Designing a minibinder for ribosomal protein uL10

The target, large ribosomal subunit protein uL10 from Verrucomicrobiota: MRPEKKYLVEEARNRLSASDFLFLVNFTGVTVSDVAAFRAALAAVGAQYHVIKNSILEIAAKELNLPDISSALAGPTGVISGGSDAAAVAKAVSEFFKTRENSEIKLGIFDEKVISKEEVIHLGSLPSLPEMRAKLLSLINTPASQLVRVVFMRVEKLEGGDAPAAEQA

The starting binder, of 73 residues: GKERRRRFKEELYDISFYMYIRKSSRRKKGNKSEREEAKEAYEKAKEWLENEDEEIDDEELIEILKILLRLLQ

Modelled complex:
């Protein structure tokens, strides 16, 4: 591998490895002013946007043992990295690409898992963690779930001590 | 009825999907067992949502709710 390519791959690896999750996008037809707005929206959620050549991205992804993304390496690729809240970043990404014809979300990369364009959009539509917790408690307290909750408490009491090992290697 | 069941399935799917994504962070690999539990809940909730005619089995629902309650604490 040529030294110039090695440096580009190393830079890409550093960016990819410093992120809890990644989103890939096709930015065909996106203007300079659109990119500036997109970078500002991403900065608001602690994320960054970089264009990475597909050949470099492929090498860096393989060196990091990322899931297979070869299907997304057609056409120009932008990489969104950083941020601590995947849903918040996915929302910023999906809102930007929502009305665009020639550009689109490609996929999201998590640990050992690739999520589809549709799943990235869905992730961006979800409420915050406190709201999700409130939703779960509401489900448990609905009339339809009251009998299930009673059965749940009884089953757990009878099966106490069967907790699965939480730290499987 | 049918609309109430669908709404319940949708909300269960949303919660389980969110938990699975949270447990799938690339830098928090020490939570692998929690991720496998969240994956189980997510895949079952997705199956129920995608199959409108499938009835929710009470014992499976109880297991999924136990998983989600533990993971949200």
């Amino acid at each position: 591998m040529r030294p110039e390519k090695k440096y580009l791959v190393e830079e890409a690896r550093n960016r990819l490895s410093a992120s809890d999750f990644l989103f890939l996008v096709n930015f065909t037809g996106v203007t300079v002013s659109d990119v500036a707005a997109f970078r500002a929206a991403l900065a608001a959620v602690g994320a960054q946007y970089h264009v990475i050549k597909n050949s470099i991205l492929e090498i860096a992804a393989k060196e990091l043992n990322l899931p297979d993304i070869s299907s997304a390496l057609a056409g120009p690729t932008g990489v969104i990295s950083g941020g601590s809240d995947a849903a918040a970043v996915a929302k910023a990404v999906s809102e930007f690409f929502k009305t665009r014809e020639n550009s689109e979300i490609k996929l999201g990369i998590f640990d050992e898992k690739v999520i589809s364009k549709e799943e990235v959009i869905h992730l961006g539509s979800l409420p915050s963690l406190p709201e999700m917790r409130a939703k779960l408690l509401s489900l448990i307290n609905t009339p339809a779930s009251q009998l299930v909750r009673v059965v749940f408490m009884r089953v757990e009491k009878l099966e106490g001590g069967d907790a699965p090992a939480a730290e499987q290697a | 009825g049918k609309e109430r069941r669908r709404r319940f399935k949708e909300e269960l799917y949303d919660i389980s999907f969110y938990m699975y994504i949270r447990k799938s962070s690339r830098r928090k690999k020490g939570n692998k067992s929690e991720r496998e539990e969240a994956k189980e809940a997510y895949e079952k909730a997705k199956e129920w949502l995608e199959n409108e005619d499938e009835e929710i089995d009470d014992e499976e629902l109880i297991e999924i709710l136990k998983i989600l309650l533990r993971l949200l604490q």

The site includes a greasy helical stretch of the target (L129 to I140), a neighboring patch around F110, H122 and L123, and loops bearing the acidic D20 and D111. Every structure and binding verdict here is computed, not measured.

1. Is the interaction likely to be reinforced by F17K+R27T? No, it is likely undermined badly, and no reliable pose emerges. Binder F17 originally rests against target E119, H122, L123 and L126, while binder R27 forms a salt bridge with target D20. Lysine probably suits that largely greasy patch poorly, and threonine cannot supply the charge.

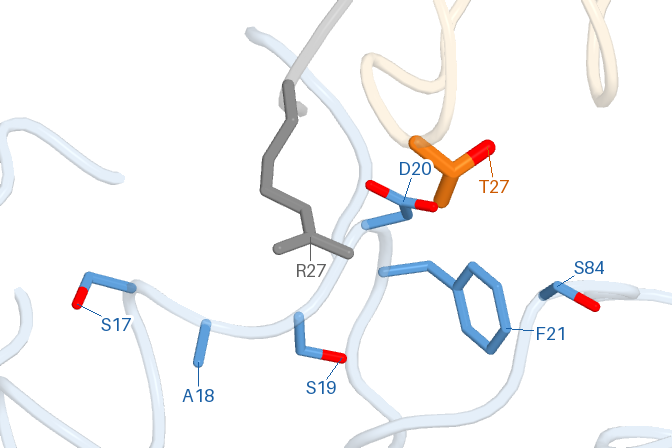
R27T overlaid on the earlier pose near target A18 and D20, with the old side chain gray, the new one orange and target residues blue. These views use one predicted model apiece and draw its polar contacts as dashes; a bond that most other predictions lack is treated as absent in the text.

2. Before E11D+S33V goes on the order sheet, does it hurt binding? No, it is predicted to be essentially neutral. The pose shifts, and binder D11 keeps target L139 while adding a salt bridge to K135. Binder R22 now approaches the like-charged target R133, perhaps offsetting that gain. Binder position 33 makes no lasting contact.

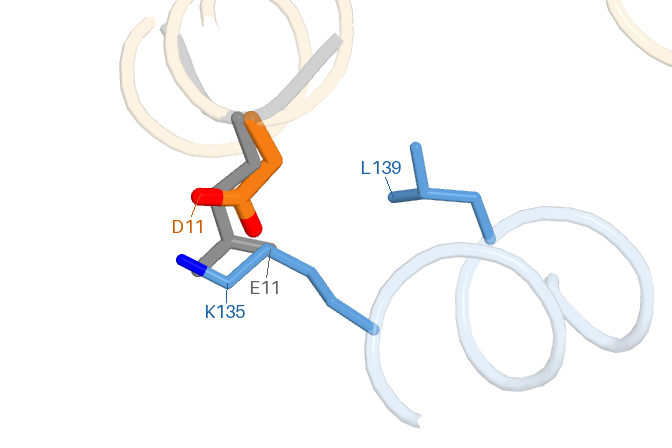
E11D beside target K135 and L139, with the old binder overlaid on the new pose.

3. Does I15L+Y18H bind more tightly or more loosely than the best design so far? More loosely, the prediction says. Binder L15 retains target M132 and L136 but gives up K135 and L139. Binder H18 keeps tyrosine's partners and adds target A87. As the pose shifts, binder L12 and L68 also lose their contacts, so thinner hydrophobic packing may be responsible.

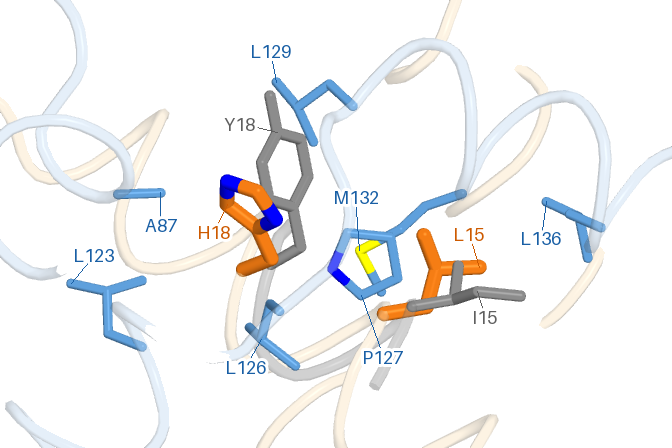
I15L+Y18H near target L126, L129, M132 and L136.

4. Would R27F+E37Y strengthen the binder's grip? No, the modeled grip weakens sharply. Binder F27 still lies against the target's A18–D20 loop but loses the salt bridge to D20, and binder R26 leaves target F110. Binder position 37 has no stable contact either way, making the missing charge the likelier cause.

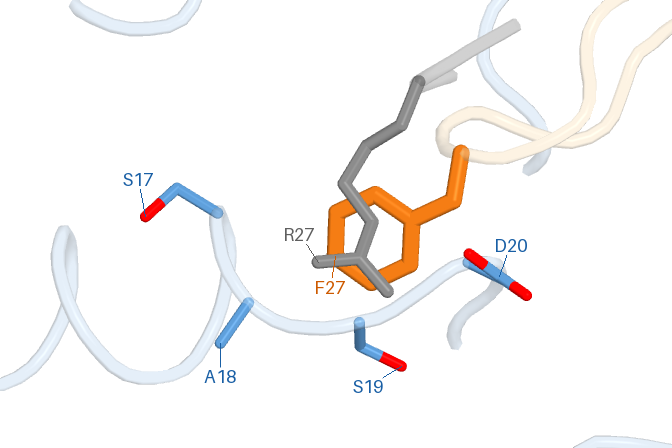
R27F beside target A18, S19 and D20, with the old binder overlaid on the new pose.

5. Is I15Y+R27Y likely to reinforce the interaction? No, it is likely undermined severely, leaving no trustworthy pose. Tyrosine may be too bulky where binder I15 meets target M132, K135, L136 and L139, and at binder position 27 it cannot replace the salt bridge. Either swap could be responsible.

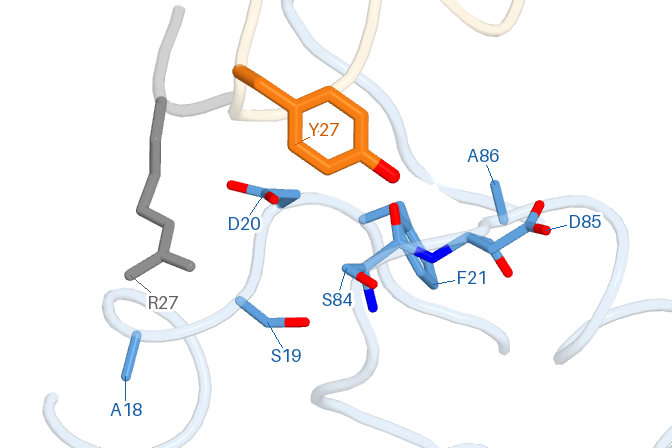
R27Y overlaid on the earlier pose near target A18, S19 and D20.

6. Does D14N+F17I hurt binding? Yes, predicted binding suffers greatly, and the pose becomes uncertain. Binder D14 originally hydrogen-bonds to target H122, which binder F17 also touches. Losing the charge of one or the broad ring of the other could loosen this patch.

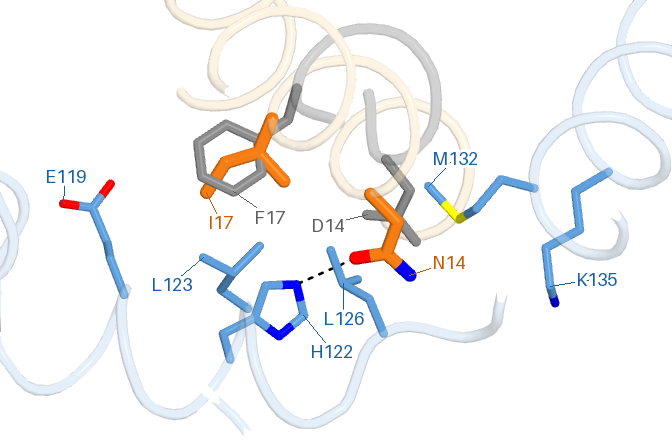
D14N+F17I near target E119, H122, L123 and L126.

7. Does F8L+K66E bind more tightly or more loosely? Neither; it is expected to bind about as well. Binder L8 meets target L139 just as phenylalanine does, suggesting that a ring is optional here. Binder E66 gives up lysine's contact with target F152 at no evident cost.

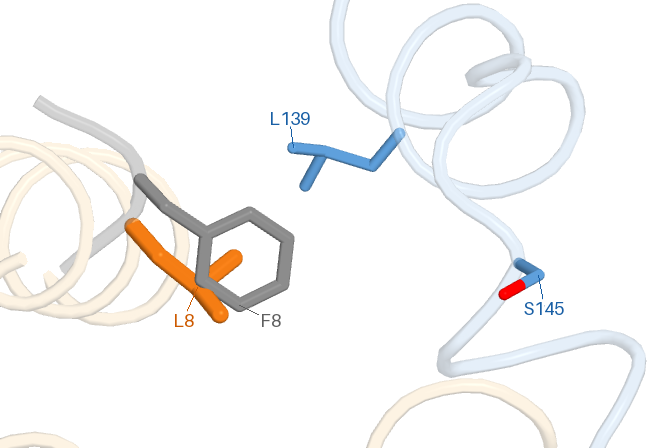
F8L near target L139 and S145.

8. Would E59D+L65F strengthen the grip? Yes, it strengthens predicted binding and becomes the best design so far. Binder L65 only grazes target L136 and V148, whereas F65 settles against L136, L139, I140 and S145. The larger side chain probably fills spare hydrophobic space, since binder position 59 holds no steady contact.

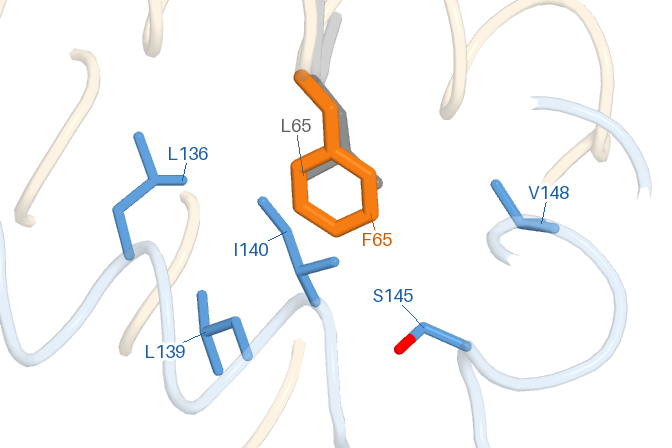
L65F among target L136, L139, I140 and S145.

9. Is the interaction likely to be reinforced by S24A+F65L? No, it is likely undermined heavily. Of phenylalanine's target partners, binder L65 keeps only I140. Binder A24 loses serine's backbone hydrogen bond with target D111 and only brushes F110, while binder S25 loses its hydrogen bond to target D20. Both regions may contribute.

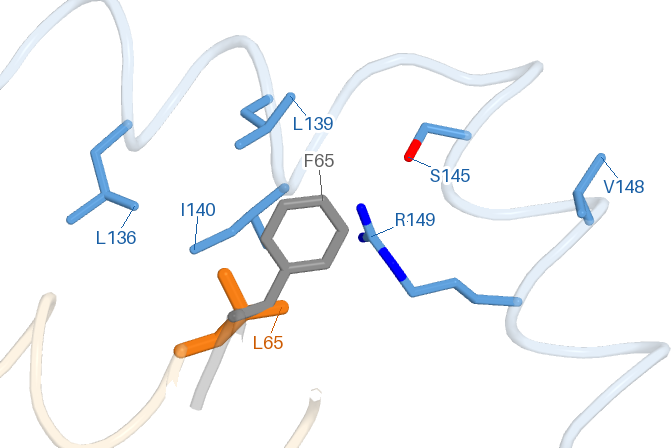
F65L near target L136, L139 and I140.

10. Would ordering F65W+L72M cost any binding? No, it is modeled as essentially neutral. Binder W65 retains target L136 and I140, trades L139 and S145 for L137, and hydrogen-bonds to the L136 backbone. Binder M72 adds target M132, but binder L69 loses target I140. Gains and losses may cancel.

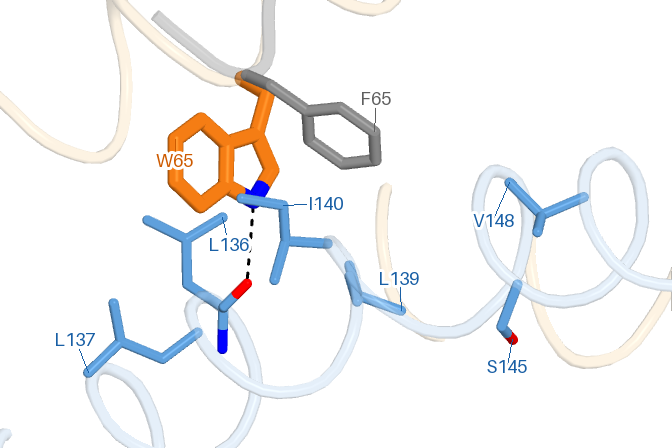
F65W near target L136, L137 and I140.

11. Does F17V+R26Y hold on more tightly or more loosely? Far more loosely, by prediction, with no dependable pose. Binder R26 normally hydrogen-bonds to the target backbone at L16, S19 and D20 and lies against F110 and D111. Tyrosine probably cannot reproduce that network, and valine offers much less surface than binder F17.

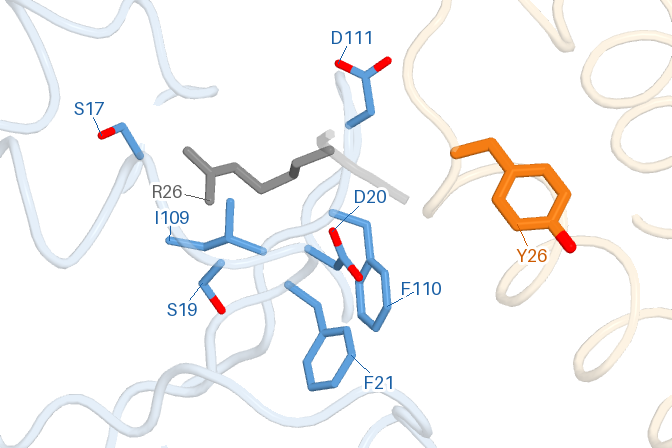
R26Y overlaid on the earlier pose near target S19, D20, F110 and D111.

12. Would D58E+L72F strengthen the grip? Yes, computed binding improves, making this the best design so far. Binder L72 touches target R133 and L136; F72 also reaches L129 and M132, and binder Y18 gains a hydrogen bond to the target's L129 backbone. With binder position 58 making no lasting contact, the ring's wider coverage is the likelier explanation.

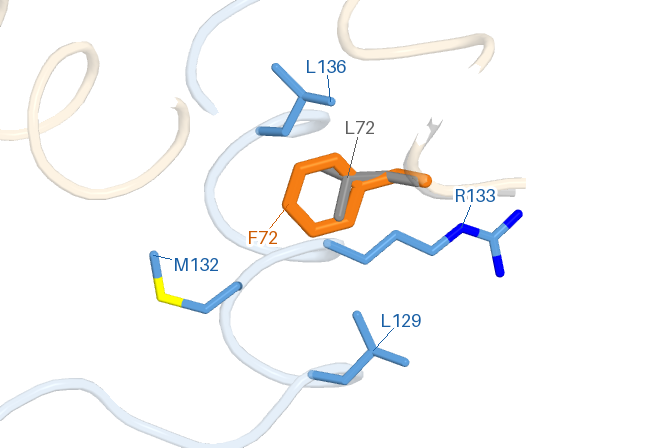
L72F against target L129, M132, R133 and L136, with the old binder overlaid on the new pose.

13. Is R7L+L69F likely to reinforce the interaction? No, it is likely left as is. Binder F69 keeps target I140 and exchanges L136 for L137, apparently moving its packing without extending it. Binder R26 picks up target L22, while binder position 7 still has no steady partner.

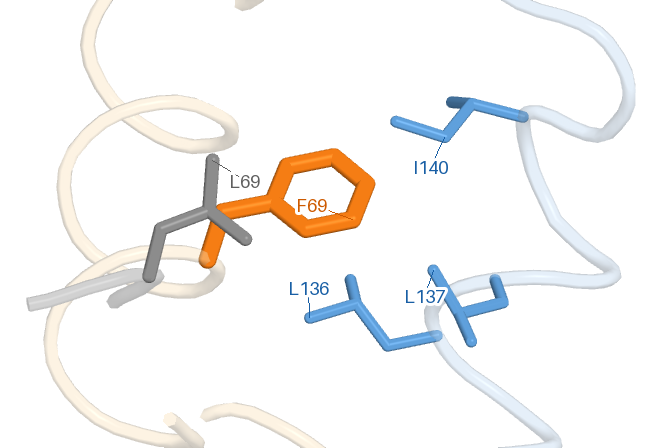
L69F near target L136, L137 and I140.

14. Does R5M+Y18H hurt binding? Yes, predicted binding suffers. Binder H18 loses target M132 and the hydrogen bond to the L129 backbone, bonding to the P127 backbone instead. Binder M5 only skims target A144. Both candidates carrying Y18H fare worse, which suggests that the larger tyrosine suits this greasy spot, though neither tests it alone.

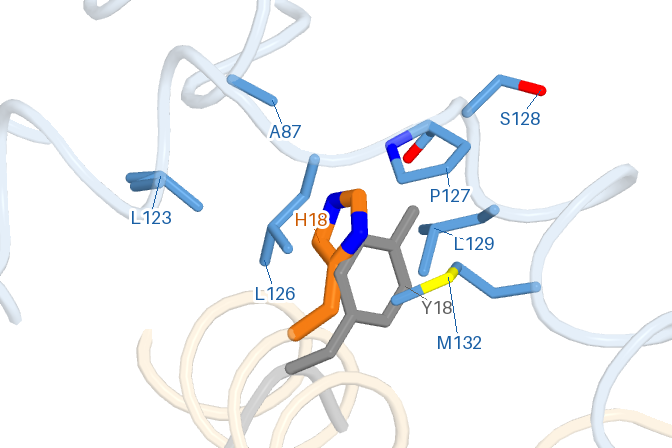
Y18H near target L126, P127, L129 and M132.

15. Does F8V+F72L bind more tightly or more loosely? Much more loosely, the prediction says. Binder V8 seems too short to reach target L139, which phenylalanine and leucine both touch. Binder L72 lets go of target L129 and M132, binder Y18 loses its hydrogen bond, and binder I15 loses target K135. The damage cannot be assigned to one swap.

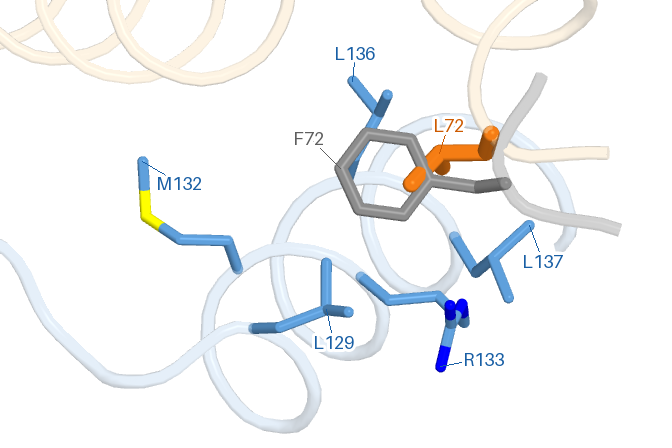
F72L near target L129, M132, R133 and L136.

The best design overall carries D58E+E59D+L65F+L72F. It has a confidently modeled interface and is predicted to bind far better than the starting binder.

Its sequence: GKERRRRFKEELYDISFYMYIRKSSRRKKGNKSEREEAKEAYEKAKEWLENEDEEIDEDELIEIFKILLRLFQ

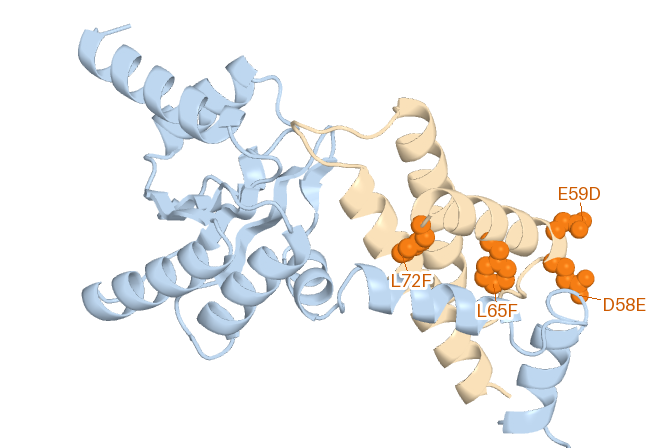
The final complex, with the target pale blue, the binder pale orange and side chains that differ from the start as orange spheres.

What does this target want from a binder? The predictions favor broad hydrophobic coverage of its L129–I140 stretch: an aromatic at binder position 65, phenylalanine at 72, isoleucine at 15, tyrosine at 18, and leucine or phenylalanine at 8 and 69. Around target H122, they favor keeping binder D14 and F17. At the target's acidic loops, they favor binder S24 and R26 for hydrogen bonds and R27 for its salt bridge to D20.

They argue against removing those arginines, replacing the ring at binder position 17, or shrinking 18, 65 or 72. Because every candidate pairs its swaps, these preferences for individual positions remain inferences.